The target is the lasso peptide biosynthesis PqqD family chaperone from Oscillatoriales.

Target sequence: MITQQSVVTIAPDRLASELEGEMVVLDLKSGAYYGLNEVGTDIWKAIEEPKSVSEVIEIVVTKYDVEKEQCKQDTIALLQELEATGLIEVKDAAMA

Starting nanobody, numbered sequentially along the chain: QVQLVESGGGLVQAGGSLRLSCAASGRTESIATMGWFRQAPGKEREFVAAILVATGNTYYADSVKGRFTISRDNAKNTVYLQMNSLKPEDTAVYYCAATNSISTGARSKADYDYWGQGTQVTVSS

This is the structural model for those sequences.
Amino acid sequence: MITQQSVVTIAPDRLASELEGEMVVLDLKSGAYYGLNEVGTDIWKAIEEPKSVSEVIEIVVTKYDVEKEQCKQDTIALLQELEATGLIEVKDAAMA
Amino acid sequence: QVQLVESGGGLVQAGGSLRLSCAASGRTESIATMGWFRQAPGKEREFVAAILVATGNTYYADSVKGRFTISRDNAKNTVYLQMNSLKPEDTAVYYCAATNSISTGARSKADYDYWGQGTQVTVSS
């Protein structure tokens, strides 16, 4: 379960290429490829080094100047989808 | 390449129900989101519902919340739209759509890469 204290990072064996502000990510094991829109691309680039979910939310809220609570919910949902797809790894900070 | 084929459209009385199906074939392993749109005569194609493949999370247009349910058979690459309590204003051509893009806000036709041919739903009063 992803919380604001969780730490996210890019999963191994993924190749990413950015074109015109949008990312395409290739899963080397399955051959599947996925697109990320502008917001998803910003998140991907931010977590190239591990970051807490709260840090990711702040980056998105600051850049897009949008309603904060909705942005938080959408960001967490996007991170959940990325984890479930296998593109990111999530580590809970509960034991820290 | 992905091909989408809709089925299940038809004529139904107001208050009735229909279930639409959309079968995906081709290179389906990269599909991240599937959804339904509709286009009534003289109107723009509008968002109806979407389902995220990995989590199963669903999203609906306000006009259909509580009446329509999107679901997916993970094993068959098939998405369904259960339409209950149908109204004459639900009359439209319904289109299945899919995208490889991972997003929780794919509510615009521009967000979708692949489209079906459409199936007519007509709700008589």

All structures and changes in binding described here are computational predictions, not experimental observations.

## Round 1

What does T55L in CDR2 do to the starting design? Predicted binding is reduced. The binder's Thr55 rests against the target's Glu81 and hydrogen-bonds to it through both backbone and side chain. With leucine, the complex cannot be modelled reliably. A longer side chain with no hydroxyl may sit poorly beside this carboxylate.

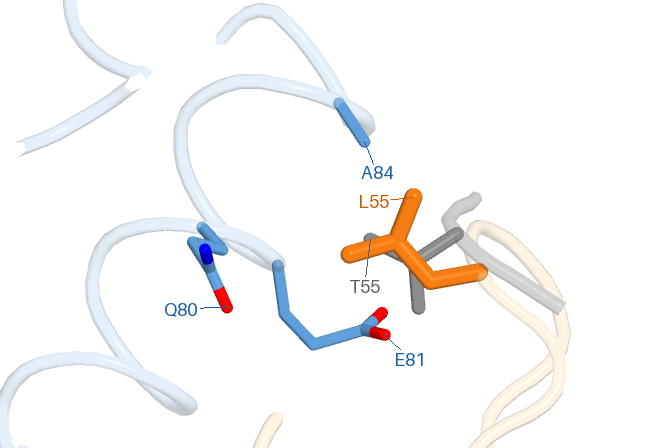
T55L near the target's Gln80, Glu81 and Ala84, with the old side chain in gray, the new one in orange and target residues in blue. The close-ups each come from a single predicted structure, whose polar contacts are dashed; the text counts only contacts that most of the models share.

## Round 2

How does S30F in CDR1 fare? It underperforms in silico. The binder's Ser30 hydrogen-bonds to the backbone of Tyr33, on a target strand. Phenylalanine cannot make that side-chain bond and needs far more room, which may be why the variant finds no convincing placement.

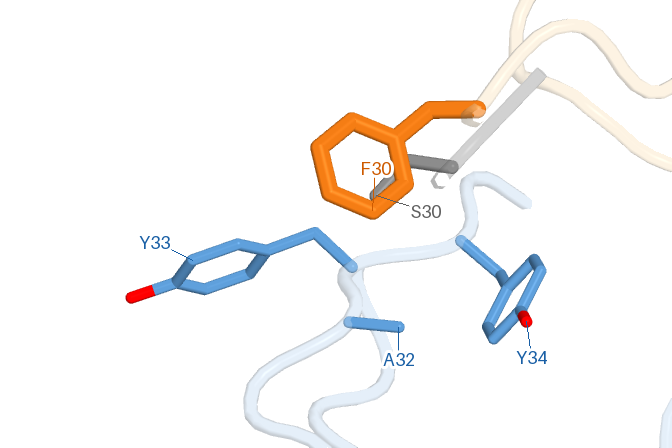
S30F beside the target's Ala32, Tyr33 and Tyr34.

## Round 3

What follows from E29T+I102A? The pair is predicted to be deleterious. In the binder, Glu29 of CDR1 leans on the target's Ala32, while Ile102 of CDR3 nestles among the target's Tyr34, Glu81, Leu82 and Thr85 and pairs backbone to backbone with Gly35. The variant's binding mode is uncertain. Alanine would fill much less of that largely nonpolar site, but either mutation could be responsible.

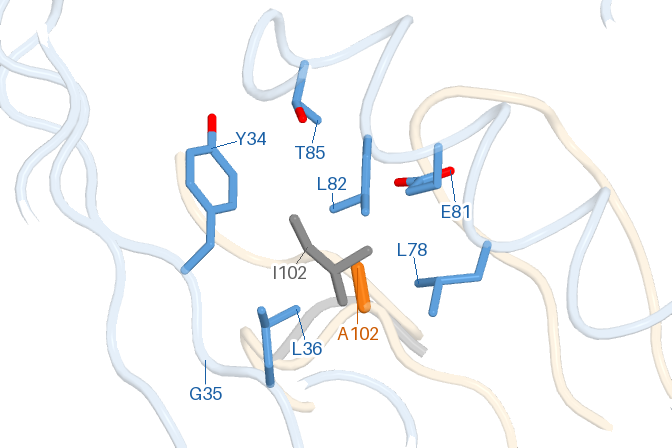
I102A among the target's Tyr34, Gly35, Glu81, Leu82 and Thr85.

## Round 4

What about I102S alone? Predicted binding is sharply reduced, and no dependable complex emerges. Serine could in principle keep the backbone bond to the target's Gly35, but it is too small and polar to replace isoleucine against Tyr34 and Leu82. This single mutation suggests that hydrophobic filling at binder position 102 anchors the interface.

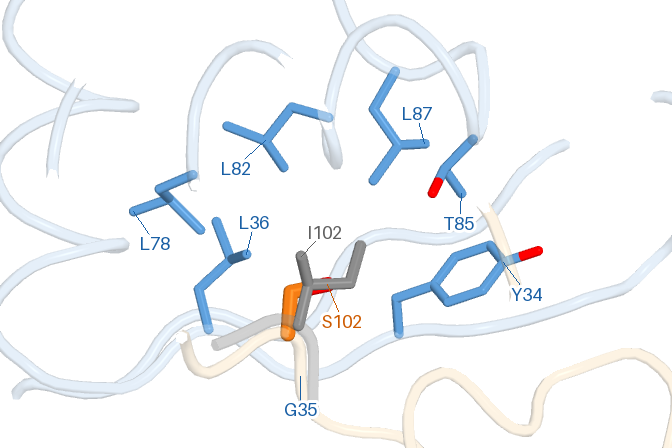
I102S, overlaid on the parent's pose, with the target's Tyr34, Gly35, Leu82 and Thr85.

## Round 5

How does A32I+T55K compare with the parent sequence? It is expected to be a much weaker binder. The binder's Ala32, in CDR1, only grazes the target's Tyr34 and Glu81, and its Thr55 hydrogen-bonds to that glutamate. Lysine might seem a natural partner for the acid, yet the variant cannot be placed with confidence. Either larger side chain may crowd the interface, and this round cannot separate them.

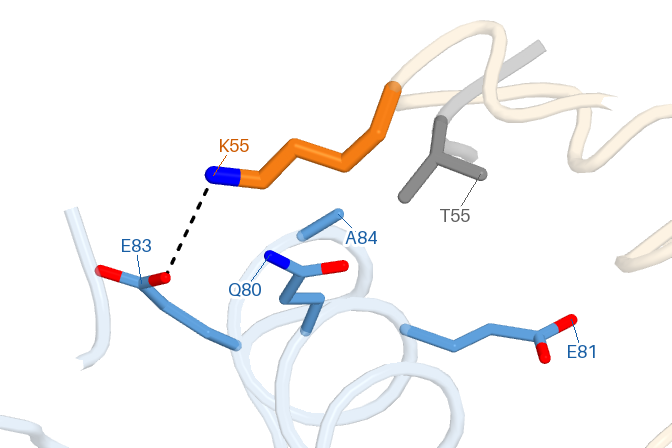
T55K near the target's Gln80, Glu81, Glu83 and Ala84.

## Round 6

What is the effect of S103G in CDR3? Predicted binding is improved. The binder's Ser103 makes only glancing contact with the target's Asn37 and Leu78, whereas Gly103 hydrogen-bonds through its backbone to Asn37 and Glu81. Glycine's flexibility and lack of a side chain probably let the loop settle closer.

The gain comes even though CDR2 loosens its hold on the target's Glu81: Ala54 loses its backbone bond, and Thr55 its side-chain bond and packing. Those contacts therefore appear replaceable. S103G joins the parent sequence.

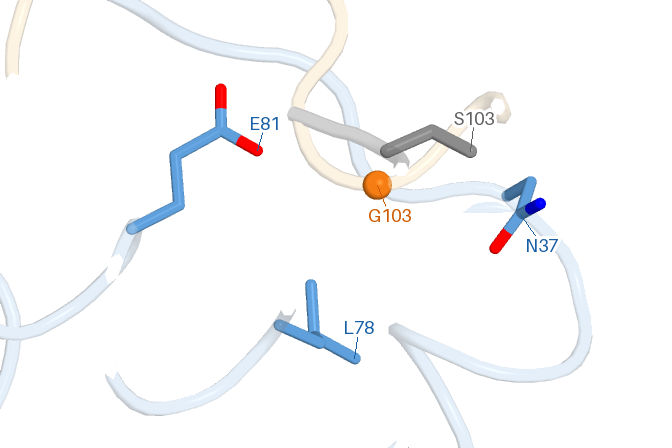
S103G with the target's Asn37, Leu78 and Glu81.

## Round 7

How does S101P+I102N in CDR3 perform? It is computed to be strongly unfavorable, with no trustworthy binding mode. In the parent, Ser101 just brushes the target's Gly35, and Ile102 now reaches Leu36 as well as its earlier partners. Asparagine would put a polar amide in that nonpolar site, and proline could distort the backbone that pairs with the target's strand. Either might explain the loss.

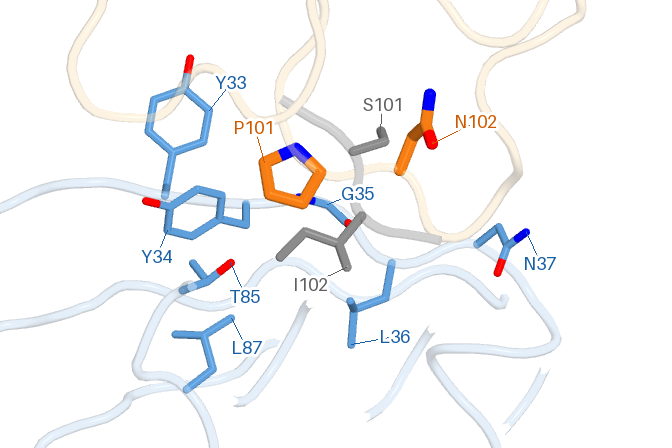
S101P+I102N, overlaid on the parent's pose, with the target's Tyr34, Gly35, Leu36 and Thr85.

## Round 8

What happens with L52N+I102K? The variant underperforms badly in silico, and its position on the target is unresolved. The binder's Leu52, in CDR2, has only marginal contact with the target's Glu81, so Ile102 is the likelier source of the loss, though this round does not isolate it. Lysine there would bring a charge close to the target's Leu36 and Leu82.

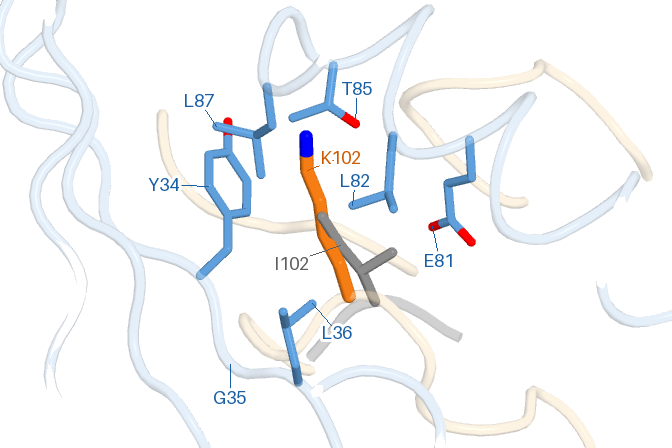
I102K, overlaid on the parent's pose, with the target's Tyr34, Leu36, Glu81 and Leu82.

## Round 9

What does A54L+I102H do? Predicted binding is greatly reduced, and the nanobody shifts on the target. The binder's Ala54 lies against the target's helix at Ala84 and Thr85, but Leu54 only skims Glu81 and Thr85. His102 keeps the backbone pairing with the target's Gly35, extends it to Asn37 and hydrogen-bonds to Glu81, while giving up isoleucine's packing.

Elsewhere, the binder's Thr55, Asn57 and Ser101 gain contacts with the target's Glu81, Gln80 and Asn37, respectively. Its Glu29, Ser30 and Asn100 lose their contacts with the strand at Ala32, Tyr33 and Gly35. Whichever mutation drives the shift, the new polar bonds do not seem to repay what is lost.

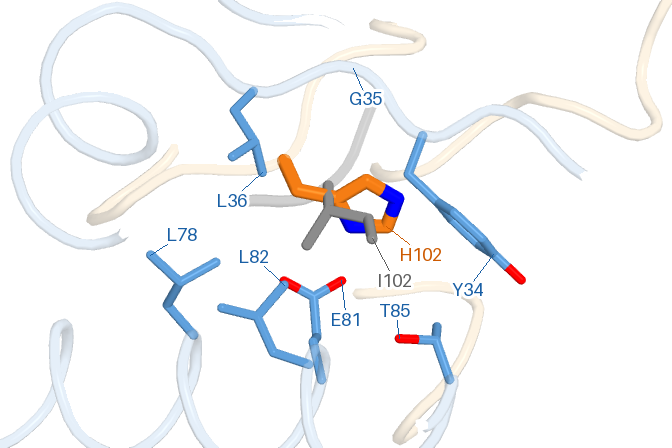
I102H among the target's Tyr34, Gly35, Leu36, Glu81 and Leu82.

## Round 10

How does S30R fare? It is predicted to be highly deleterious, and the model settles on no clear complex. Arginine can donate hydrogen bonds, but it is probably too long to reproduce the short link from the binder's Ser30 to the backbone of the target's Tyr33. Together with round 2, this suggests that size matters here.

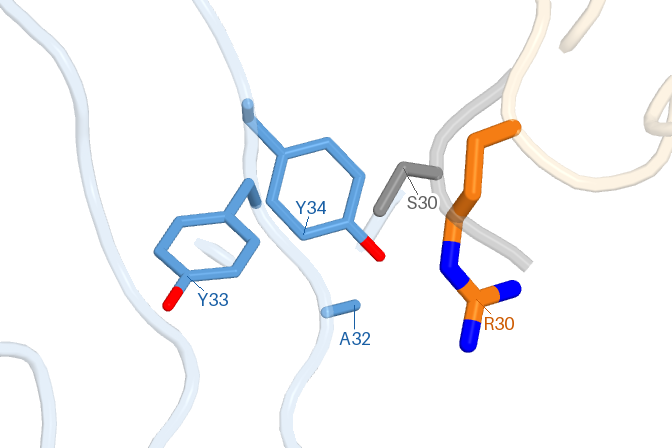
S30R beside the target's Ala32, Tyr33 and Tyr34.

## Round 11

What comes of S30Y+S101D? This variant is expected to be a far weaker binder, and its docking is unreliable. Tyrosine has a hydroxyl, but holds it much farther out than the serine that bonds to the target's Tyr33 backbone. Aspartate replaces a light touch on the target's Gly35 with a negative charge near an acidic surface. The result fits a need for a small residue at binder position 30, although both mutations may contribute.

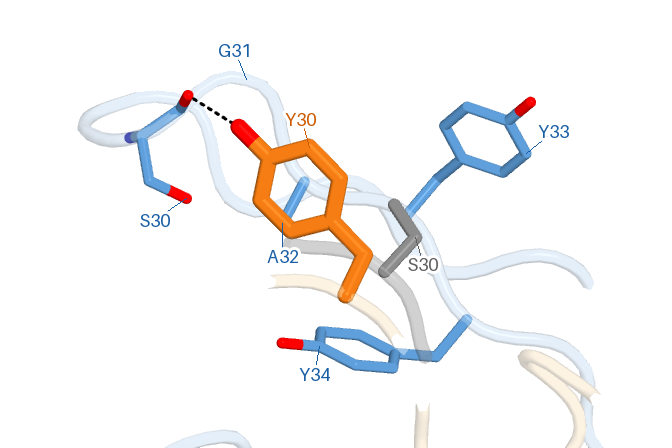
S30Y near the target's Gly31, Ala32, Tyr33 and Tyr34.

## Round 12

And L52I+G103L? The combination is computed to be very unfavorable, leaving no credible bound arrangement. The first mutation is a conservative swap at a residue that scarcely meets the target's Glu81. The second adds bulk where the binder's Gly103 backbone bonds to the target's Asn37 and Glu81. Crowding there is the more plausible cause, though G103L is not tested alone.

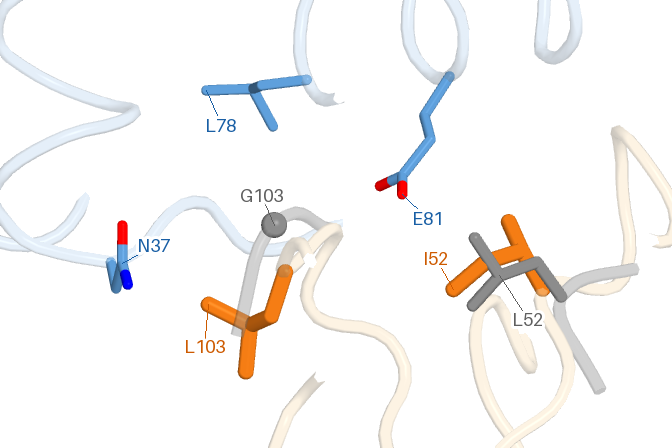
L52I+G103L with the target's Asn37, Leu78 and Glu81.

## Round 13

What does S101R change? It outperforms the parent sequence in silico. Where the binder's Ser101 only brushes the target's Gly35, Arg101 lies against it. The longer side chain probably adds contact area, and its positive charge may suit the target's nearby Glu22, although no salt bridge is evident at this stage. S101R is carried forward alongside S103G.

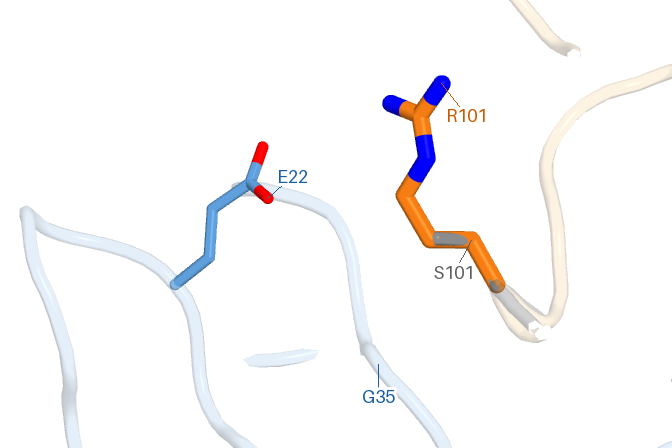
S101R with the target's Glu22 and Gly35.

## Round 14

How does A32P in CDR1 perform? Predicted binding is steeply reduced. The binder's Ala32 has only faint contact with the target's Tyr34 and Glu81, and Pro32 sits more firmly against Tyr34. However, the binder's Glu29 loses a backbone hydrogen bond that it makes to Tyr34 in the current parent. Proline's rigid ring may reshape the loop, costing more than the added packing provides.

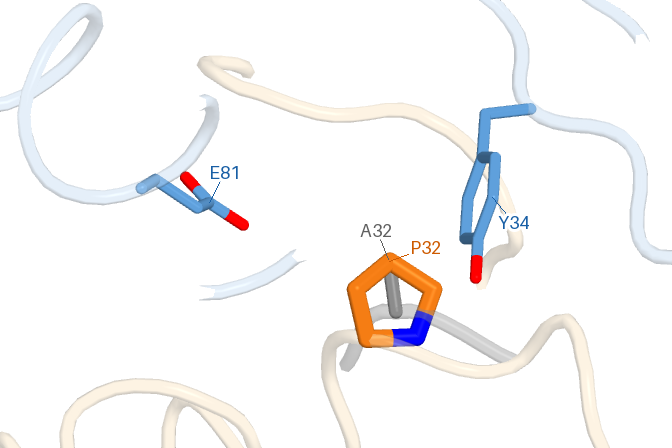
A32P with the target's Tyr34 and Glu81.

## Round 15

What is the result of L52K+D111F? The pair is predicted to be beneficial. In place of leucine's marginal contact, the binder's Lys52 lies along the target's Glu81 and forms a salt bridge with it. Binder position 111, in CDR3, has no persistent contact with the target as either aspartate or phenylalanine.

The binder's Asn100 also gains a hydrogen bond to the target's Tyr33 backbone and contact with Tyr34, and its Thr104 meets Asp74. Meanwhile, Glu29 loses its backbone bond to the target's Tyr34, and Arg101 its packing against Gly35. The salt bridge is an appealing explanation, but an indirect effect of Phe111 on the loop cannot be excluded. Both mutations enter the parent sequence.

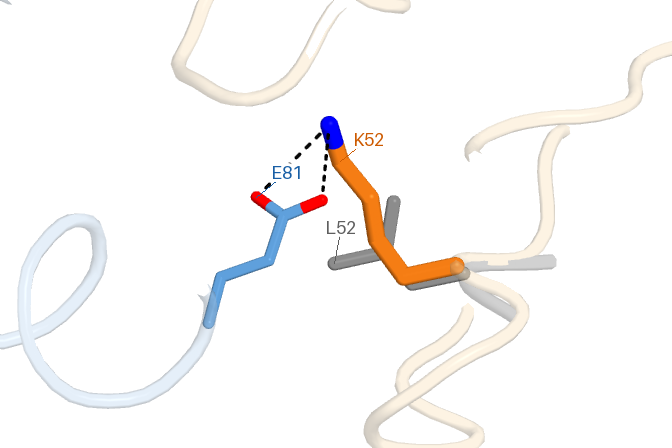
L52K with the target's Glu81.

## Round 16

What does A106V in CDR3 do? Predicted binding is essentially unchanged. Neither alanine nor valine makes lasting contact with the target, so the extra hydrophobic bulk has no evident partner. The binder's Thr104 loses its contact with the target's Asp74, apparently at little cost. The mutation is not kept.

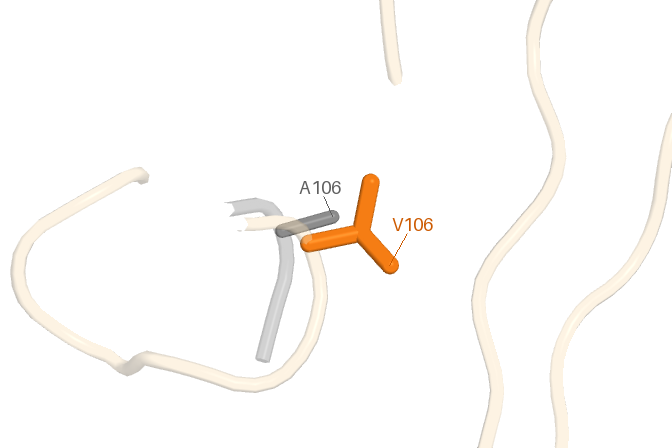
A106V, with no target residue close enough to be drawn.

## The final design

The best design overall carries L52K+S101R+S103G+D111F and is expected to be a much stronger binder than the starting nanobody. Its interface is modelled with confidence and includes a salt bridge from the binder's Arg101 to the target's Glu22.

Final sequence: QVQLVESGGGLVQAGGSLRLSCAASGRTESIATMGWFRQAPGKEREFVAAIKVATGNTYYADSVKGRFTISRDNAKNTVYLQMNSLKPEDTAVYYCAATNRIGTGARSKAFYDYWGQGTQVTVSS

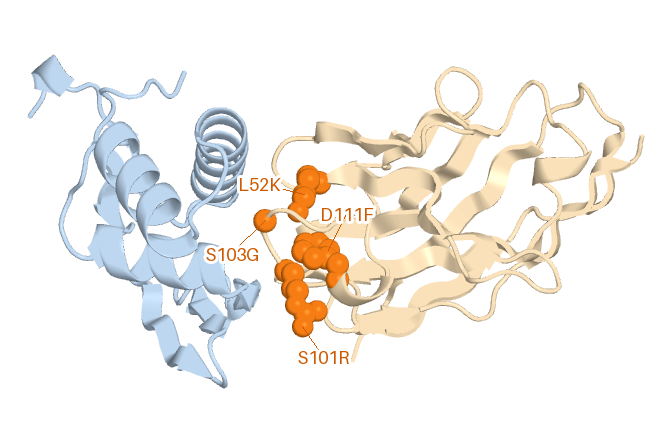
The whole final complex, with the target in pale blue, the binder in pale orange and the side chains that differ from the start as orange spheres.

## What this target wants

The predictions favor a binder that spans the target's strand from Gly31 to Leu36 and the helix around Glu81. At the center is the binder's Ile102, whose branched, nonpolar side chain fits among the target's Tyr34, Leu36, Leu82 and Thr85. The backbones of the binder's Asn100 and Ile102 pair with the target's Gly35, and glycine at binder position 103 brings the loop's backbone to Glu81.

Around this core, the model prefers small residues in the binder: Ser30 to bond with the target's Tyr33 backbone, Ala32 beside Tyr34, Thr55 by Glu81 and, less certainly, Ala54 against Ala84 and Thr85. Long, positive side chains are favored where they can reach the target's acids, with Arg101 near Glu22 and Lys52 at Glu81, although Lys52 is only assessed together with Phe111.

The predictions argue against smaller, polar or charged replacements for the binder's Ile102, bulky residues at 30, leucine at 55, proline at 32 and probably bulk at 103. New contacts seem to help only when the central packing and the hydrogen bonds along the target's strand are largely preserved.